Client: The target is a bacterial ArsC family reductase: MMTLYGIKNCDTVKAARQWLEQNTVEYRFHDLRSDGLTQELLLHWFEETDWKTLLNQRSTSWRQLDDGQKSDLSETKALHLMQAFPTLIKRPVLDTGSQIIIGFKAEDYQSRLS

The starting nanobody, numbered sequentially along its chain, is: QVQLVESGGGLVQAGGSLRLSCAASGFSGDILLMGWYRQAPGKQRELVAAIANPSLINYADFVEGRFTISRGNAKNTVYLQMNSLSVEDTAVYYCATVLELGPDVFRWYWGQGTQVTVSS

Modelled complex:
């Protein structure tokens, strides 16, 4: 059972869900705002990929952090910020059970899931 | 010793308003974020609202525009203005903060909680 993590109103999340459904991929959707976001989940992702890869530096949330909050950013600081402000995380995250896939491109999903 | 002291809880009729306050003291580190969490009987503690700075605020979806989190002037105080309260908002509300105590050293601190009870 694959799990797709995201924020339900995000365009890339909607695109990923549409692709999965059109291709008859069984998955569960987990909304980071309403279904929870634990430190355990984030630490699991950090083990599967670099936390810097997960960090959404193009987000409005990132631009709204002041310079002190961005300076000396570390895995531990990122963990706390991402948990409290999920829009700092690149979306979607697809957990296939064996790997995680960050972001959505149809060709990436096609090559990795077929 | 770090202390978080909540106030403003109580009994209110549905549709009413309450303003929660929390003051943090006894620390010398930097505040990374402050927030309000709640726990109803038989449920897990859940985020209500978090604030890193006046421009970066996160509200839980169930807030639906009814609550406003803010920080006090040049101090270690956070407020939660709660309007249009319903019975489902009945819970213990906890103030929380994450302090940066040193290089890459972060710790959560929690208040004792303040009871909010909404009657129909």
């Amino acid at each position: 059972m694959m799990t797709l993590y995201g924020i339900k109103n995000c365009d890339t999340v909607k695109a990923a869900r549409q692709w999965l459904e059109q291709n008859t991929v069984e998955y569960r959707f987990h909304d980071l705002r309403s279904d929870g976001l634990t430190q355990e989940l984030l630490l699991h992702w950090f083990e599967e990929t670099d936390w810097k890869t997960l960090l959404n530096q193009r987000s409005t949330s990132w631009r709204q952090l002041d310079d002190g909050q961005k300076s000396d950013l570390s895995e531990t600081k990122a963990l706390h910020l991402m948990q409290a402000f999920p829009t700092l995380i690149k979306r979607p995250v697809l957990d296939t059970g064996s790997q995680i896939i960050i972001g959505f491109k149809a060709e990436d999903y096609q090559s990795r899931l077929s | 010793q770090v202390q978080l002291v909540e106030s403003g809880g109580g009994l209110v009729q549905a549709g009413g308003s309450l303003r929660l306050s929390c003051a943090a003291s006894g620390f010398s580190g930097d505040i990374l974020l402050m927030g309000w969490y709640r726990q109803a009987p038989g449920k897990q503690r859940e985020l209500v609202a978090a604030i890193a700075n006046p421009s970066l605020i996160n509200y839980a979806d169930f807030v639906e525009g009814r609550f406003t989190i803010s920080r006090g002037n040049a101090k270690n105080t956070v407020y939660l203005q709660m309007n249009s309260l319903s019975v489902e908002d009945t819970a213990v509300y906890y103030c929380a903060t994450v302090l940066e105590l040193g290089p890459d050293v972060f710790r959560w601190y929690w208040g004792q909680g303040t009871q909010v009870t909404v009657s129909s």

Consultant: All the structures and outcomes here are computed predictions, with no experiment to confirm them.

Client: Would a nanobody variant with Ser55 to Asn and Leu56 to Asp outcompete its parent, the starting design?

Consultant: No, it is predicted to lose badly. In the parent's CDR2, Ser55 makes a backbone hydrogen bond to target Gln64, and Leu56 nestles against target Ser61, Leu65 and Phe85. The variant cannot be placed reliably on the target, so its contacts are unknown. A charged aspartate in that greasy patch is a plausible cause, though the mutations are not separated.

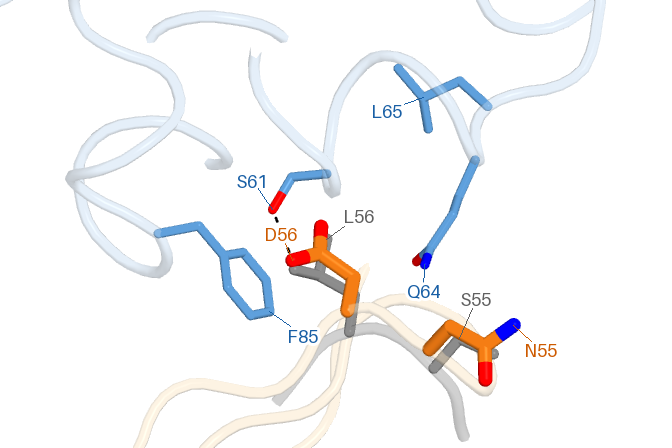
Ser55 to Asn and Leu56 to Asp, with old side chains gray, new ones orange, and target Ser61, Gln64, Leu65 and Phe85 blue. These views use one predicted model apiece and draw its polar contacts as dashes; the discussion ignores those that don't recur across predictions.

Client: Relative to the parent, would Ser55 to Arg with Phe106 to Tyr be expected to raise or lower binding?

Consultant: Raise it, the prediction says, so this becomes the parent. Arg55 keeps serine's contacts, adds a hydrogen bond to the backbone of target Gln64, and reaches target Asp66 for a salt bridge. In CDR3, Tyr106 lies against target Thr76, Lys77 and His80, just as phenylalanine does. The new contacts point to arginine, but either mutation could contribute.

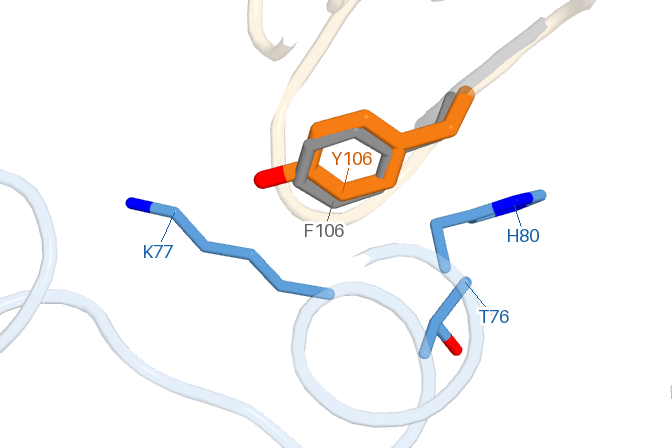
Phe106 to Tyr beside target Thr76, Lys77 and His80.

Client: Tell me whether Val98 to Tyr affects how the nanobody binds.

Consultant: It seems to: predicted binding weakens sharply. Either side chain at this CDR3 position touches target His80. With tyrosine, however, binder Tyr106 loses His80 and binder Asn53 loses target Asp66, although binder Leu32 gains a backbone hydrogen bond to target Gln69. The large ring may crowd a space that suits valine, which stays.

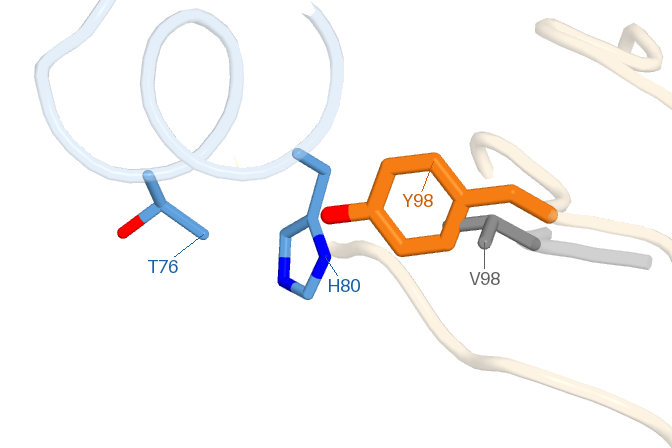
Val98 to Tyr with target Thr76 and His80.

Client: True or false: Arg55 to Thr with Tyr106 to Phe would boost affinity.

Consultant: False; predicted affinity goes down. Thr55 preserves the contacts with target Gln64, but it is short and neutral, and the salt bridge to target Asp66 disappears. Phe106 meets the same target residues as tyrosine. Losing the charge pair is a reasonable explanation, though the missing tyrosine hydroxyl may also matter.

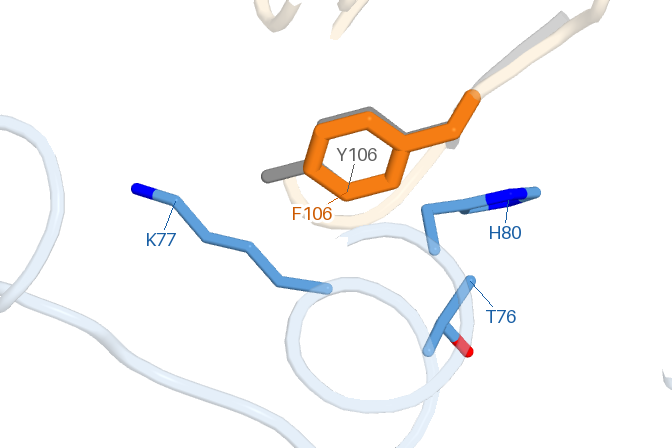
Tyr106 to Phe alongside target Thr76, Lys77 and His80.

Client: Would the variant with Arg55 to Tyr and Ile57 to Phe outcompete the parent?

Consultant: No, it would be expected to lose. Tyr55 still rests on target Gln64 but gives up the hydrogen bond to that residue's backbone and the salt bridge to target Asp66. Binder Asn53 also loses touch with Asp66. Binder position 57 only grazes target Phe85 with either side chain, so the extra ring appears to offer little in return.

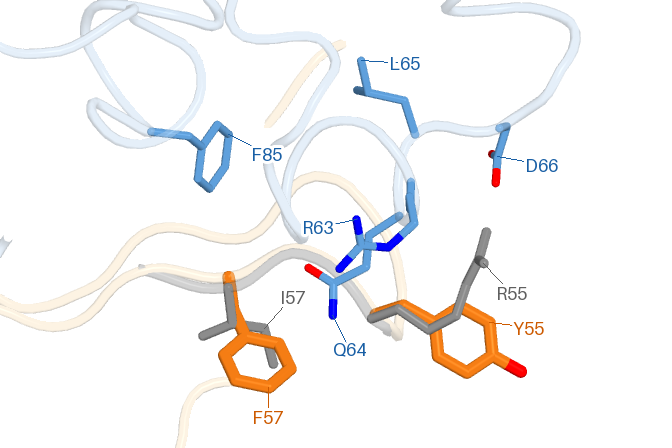
Arg55 to Tyr and Ile57 to Phe near target Gln64, Asp66 and Phe85.

Client: Should Trp108 to Gln raise or lower binding relative to the parent?

Consultant: Raise it, according to the prediction, and Gln108 is carried forward. Both the parent's tryptophan and the glutamine merely brush target Gln39 and His80 from CDR3. Elsewhere, binder Leu33 gains contact with target Leu81 and binder Leu56 with target Gln64, while binder Tyr106 loses His80. The local contacts don't explain the gain; perhaps removing a bulky peripheral ring lets the nanobody settle differently.

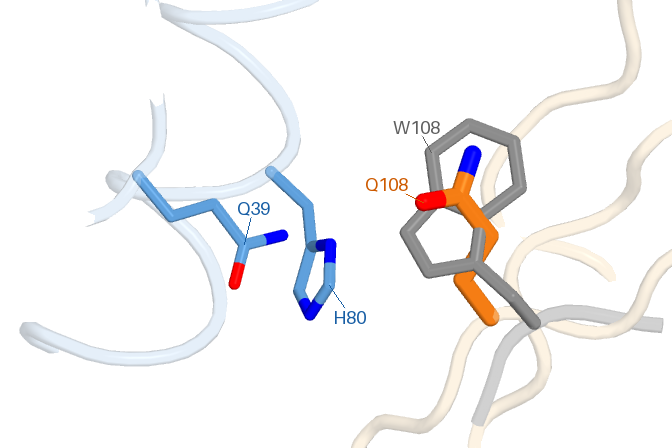
Trp108 to Gln with target Gln39 and His80.

Client: Tell me whether Pro103 to Arg affects binding.

Consultant: It doesn't appear to: predicted binding is about the same, and the parent stays. Neither residue makes a lasting contact with the target, which may be why this CDR3 position tolerates such different chemistry.

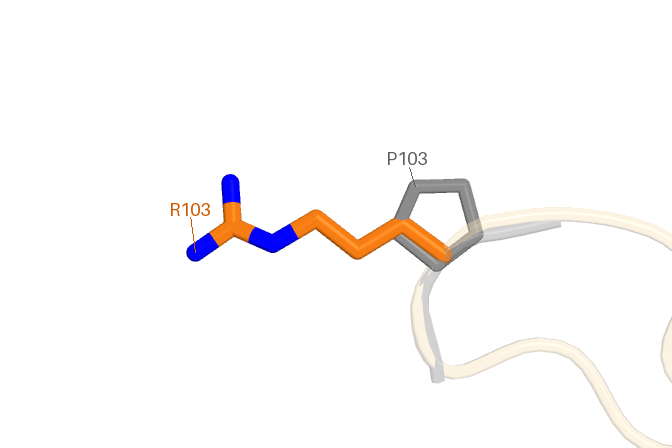
Pro103 to Arg, with no target residue close enough to draw.

Client: True or false: Leu56 to Met with Asp104 to Glu would boost affinity.

Consultant: False; computed affinity falls. Met56 keeps leucine's partners and extends to target Leu88. In CDR3, Glu104 trades aspartate's hydrogen bond to target Ser74 for simple contact, and its backbone bonds to target Thr76. Both new side chains are more flexible and may cost more to hold in place, but the contacts alone don't account for the loss.

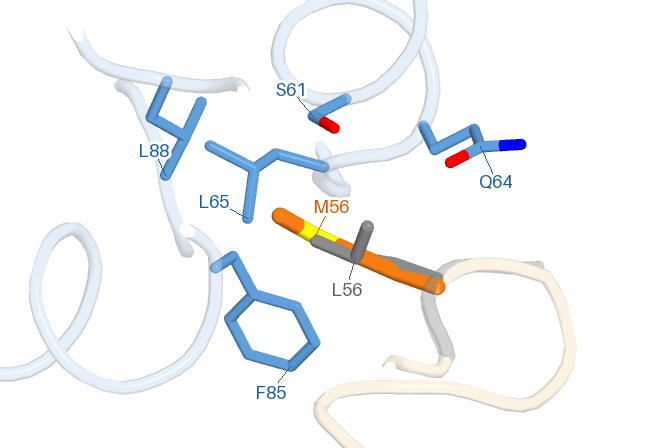
Leu56 to Met among target Ser61, Gln64, Leu65, Phe85 and Leu88.

Client: Would Asn58 to Pro with Tyr106 to His outcompete the parent?

Consultant: No, it is predicted to lose by a wide margin. Asn58 in CDR2 hydrogen-bonds to target Arg33 and the backbone of target Ala84. Proline, which cannot donate a hydrogen bond, keeps only the contact with target Phe85, and binder Tyr59 loses its backbone bond to Arg33 too. His106 retains target Lys77 but lets go of Thr76. A new salt bridge from binder Glu100 to Lys77 apparently cannot compensate.

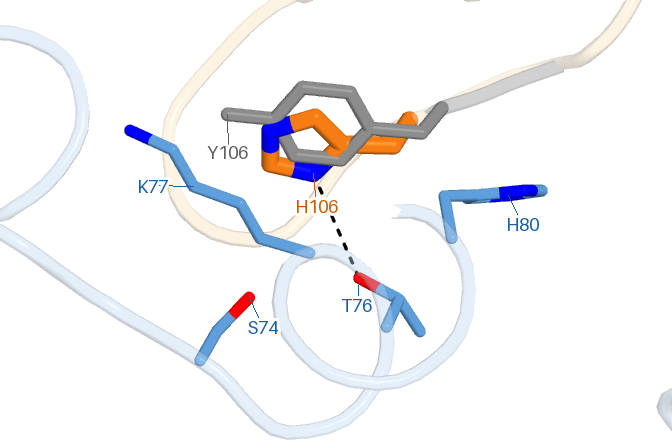
Tyr106 to His near target Ser74, Thr76, Lys77 and His80.

Client: Would you expect Pro103 to Arg with Asp104 to Gly to raise or lower binding?

Consultant: Raise it, as modelled, making this the new parent. Arg103 still finds no regular partner. Where Asp104 bonds to target Ser74, Gly104 uses its backbone to bond to target Ser74 and Thr76. Binder Tyr106 gains backbone hydrogen bonds to target Thr76 and His80, and binder Leu32 meets target Gln69, while binder Leu56 leaves target Gln64. Since Pro103 to Arg alone changes little, glycine probably drives the gain, perhaps by letting the loop bend closer.

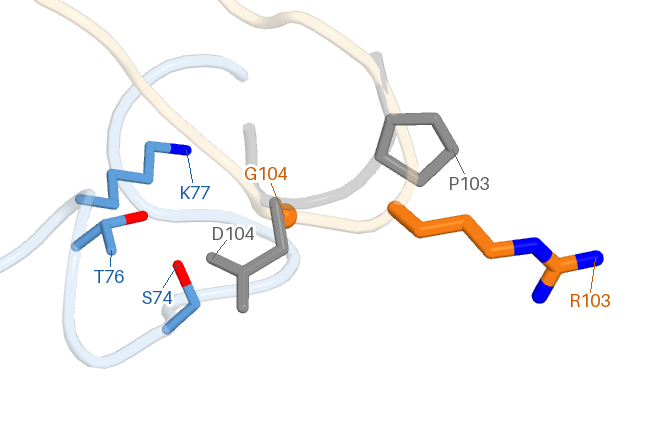
Pro103 to Arg and Asp104 to Gly with target Ser74, Thr76 and Lys77.

Client: Tell me whether Leu32 to Ser affects binding.

Consultant: It seems to: modelled binding becomes far weaker. Leu32 in CDR1 lies against target Gln69, Lys77 and Leu81, whereas serine only skims Gln69. Binder Leu33 also loses Leu81, and binder Tyr106 loses some of its hold on target Thr76 and His80. Despite new contacts elsewhere, this single mutation suggests that leucine's nonpolar bulk supports the surrounding interface.

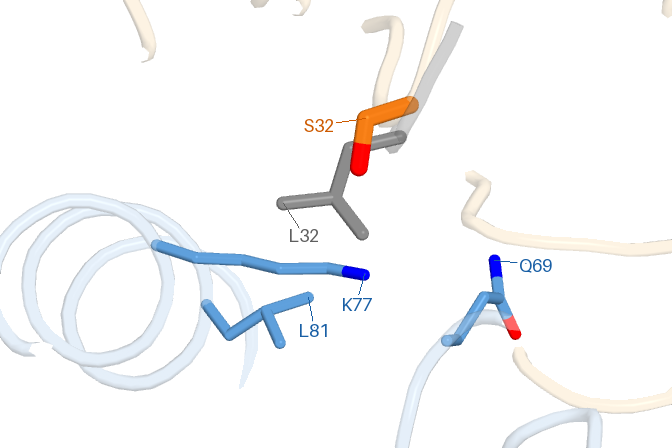
Leu32 to Ser beside target Gln69, Lys77 and Leu81.

Client: True or false: Leu33 to Ala with Arg55 to Thr would boost affinity.

Consultant: False; affinity is expected to drop. Leu33 in CDR1 covers target Leu81, Ala84 and Phe85, while alanine scarcely reaches Phe85. Thr55 keeps the contacts with target Gln64 and adds a bond to its backbone. Arg55 shows no salt bridge in this parent, so lost hydrophobic contact at position 33 looks the likelier cause, though it isn't isolated.

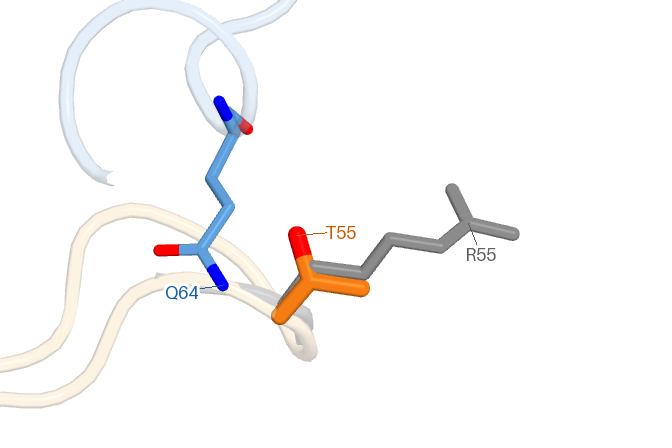
Arg55 to Thr next to target Gln64.

Client: Would the variant with Ala52 to Tyr and Arg55 to Ile outcompete the parent?

Consultant: No, the prediction has it losing. Tyr52 in CDR2 spreads over target Leu65, Asp66, Gln69 and Phe85 and hydrogen-bonds to Asp66. But alanine's backbone bond to Gln69 goes, as do the links from binder Asn53 and Leu32 to that residue. Ile55 keeps arginine's contacts with target Gln64. The disruption around Gln69 may outweigh what the ring adds.

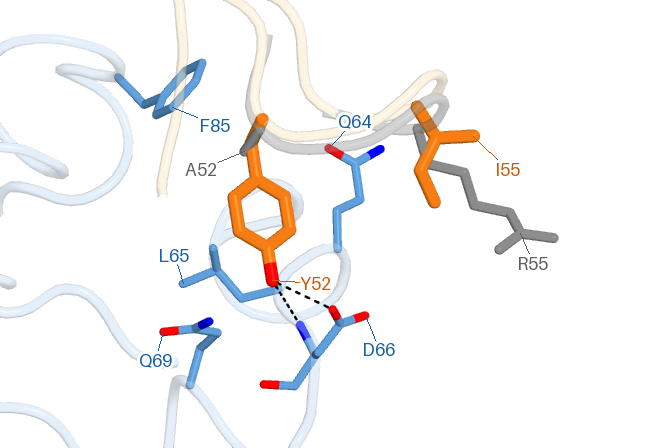
Ala52 to Tyr and Arg55 to Ile among target Gln64, Leu65, Asp66, Gln69 and Phe85.

Client: Relative to the parent, would Val98 to Leu with Tyr106 to Asp raise or lower binding?

Consultant: Lower it, by the prediction. Leu98 touches target His80 as valine does. Asp106 stays against target Lys77 and bonds to target Ser74, but forfeits tyrosine's packing against target Thr76 and its backbone bonds to Thr76 and His80. Binder Gly104 also loses its bonds to Ser74 and Thr76. Aspartate may compete for Ser74 and unseat the loop, though leucine could share the blame.

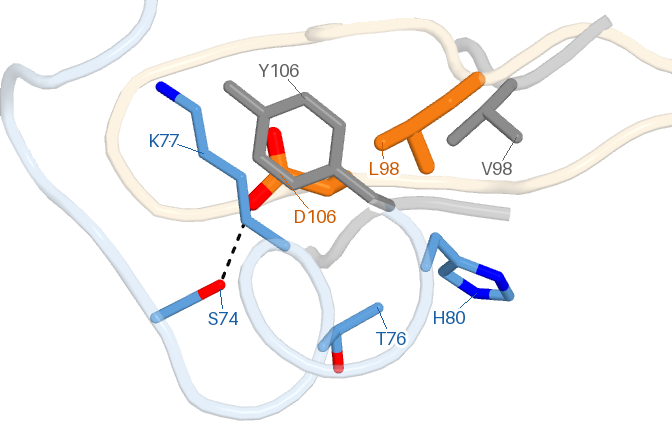
Val98 to Leu and Tyr106 to Asp with target Ser74, Thr76, Lys77 and His80.

Client: Tell me whether Asn58 to Thr affects binding.

Consultant: It seems to: computed binding weakens. Threonine remains against target Phe85 but lacks asparagine's hydrogen bonds to target Arg33 and the Ala84 backbone. Binder Leu33 also loses Ala84, and binder Ala50 loses Phe85. Proline here drops the same hydrogen bonds, suggesting that this spot suits an amide able to donate and accept at once.

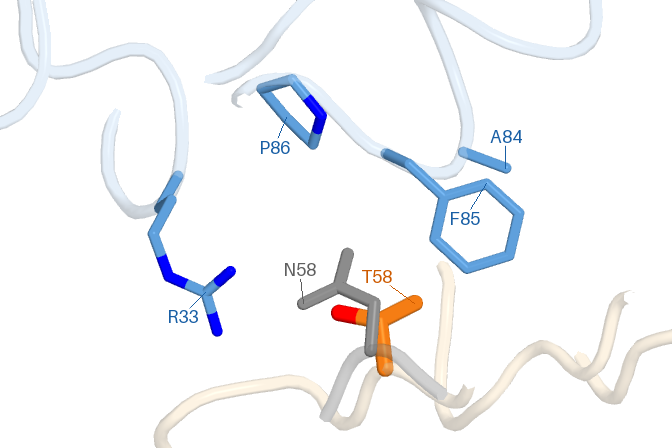
Asn58 to Thr near target Arg33, Ala84, Phe85 and Pro86.

Client: True or false: Ala52 to Phe with Leu56 to Ala would boost affinity.

Consultant: False; modelled affinity declines. Phe52 keeps the backbone bond to target Gln69 and the contact with Phe85, adding target Leu65, Leu81 and Ala84. Ala56, however, gives up target Ser61, Leu65 and Phe85 and touches only Gln64. Binder Leu33, Ala50 and Arg55 lose packing as well. Bulk at position 52 apparently cannot stand in for bulk at 56, and may displace its neighbours.

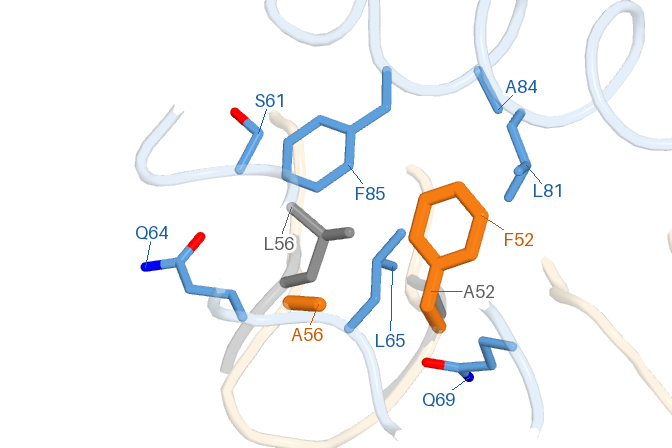
Ala52 to Phe and Leu56 to Ala amid target Ser61, Leu65, Gln69, Leu81 and Phe85.

Client: Would Asn53 to Thr with Leu56 to Met outcompete the parent?

Consultant: No, it is predicted to fall far behind. In CDR2, Thr53 keeps asparagine's hydrogen bond to the backbone of target Gln64 but loses the one to target Gln69. Binder Leu32 also parts from Gln69, and binder Tyr106 loses its backbone bond to target Thr76. Met56 adds target Gln64 and Leu88 to leucine's partners. The loosened hold on Gln69 may matter, but both variants containing Met56 fare worse, so methionine may contribute.

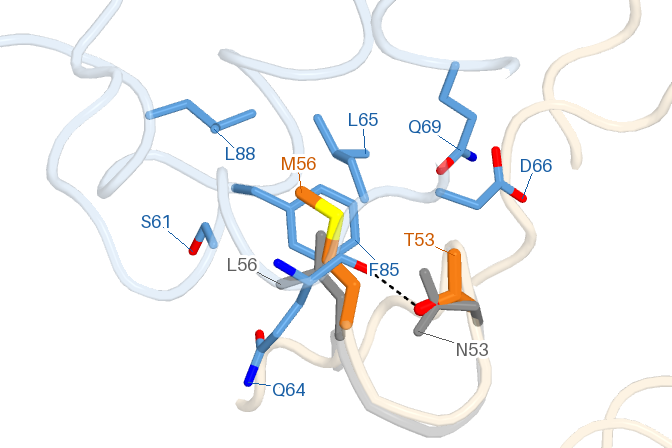
Asn53 to Thr and Leu56 to Met with target Gln64, Leu65, Gln69, Phe85 and Leu88.

Client: Would Val105 to Asn be expected to raise or lower binding?

Consultant: Neither; predicted binding is essentially unchanged, and valine stays. Both side chains make only glancing contact with target Thr76, so polarity at this CDR3 position probably matters little.

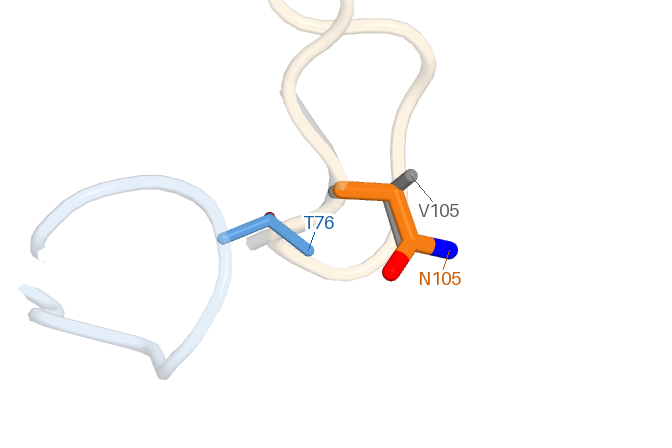
Val105 to Asn beside target Thr76.

Client: Which design comes out best overall?

Consultant: The one carrying Ser55 to Arg, Pro103 to Arg, Asp104 to Gly, Phe106 to Tyr and Trp108 to Gln. It is predicted to bind far better than the start, with a confidently modelled interface. Its sequence is: QVQLVESGGGLVQAGGSLRLSCAASGFSGDILLMGWYRQAPGKQRELVAAIANPRLINYADFVEGRFTISRGNAKNTVYLQMNSLSVEDTAVYYCATVLELGRGVYRQYWGQGTQVTVSS

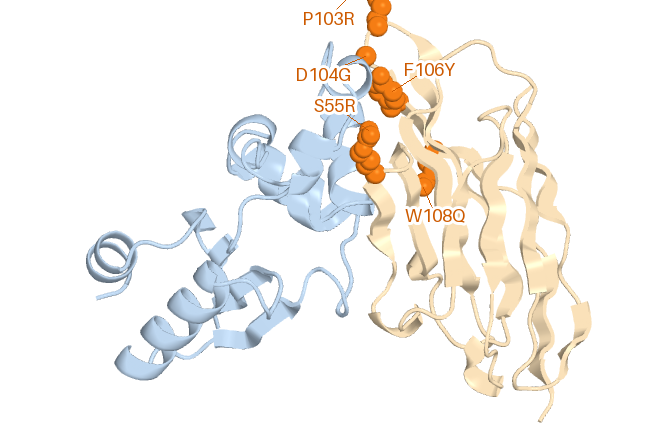
The whole final complex, with the target pale blue, the binder pale orange and side chains that differ from the start as orange spheres.

Client: What does this target want from a binder?

Consultant: The predictions favor leucines at binder positions 32, 33 and 56, covering the nonpolar surface formed by target Leu65, Leu81 and Phe85. Around them they favor well-placed amides: binder Asn53 for target Gln64 and Gln69, and binder Asn58 for target Arg33 and Ala84. Arginine is the preferred residue at binder position 55, although its effect is never isolated and its salt bridge is absent from the final model.

In CDR3, they favor glycine at 104, whose backbone meets target Ser74 and Thr76, and tyrosine at 106 against target Thr76 and Lys77. Compact valine suits binder position 98, glutamine does better than tryptophan at 108, and 103 and 105 tolerate the changes tried.

They disfavor shrinking the leucines or making them polar, replacing the asparagines, and putting a large ring at 98. Variants with a ring at 52, methionine at 56, or histidine or aspartate at 106 also fare worse, though always alongside another mutation. Extra contacts from a larger side chain are no promise of better predicted binding, especially when its neighbours lose theirs.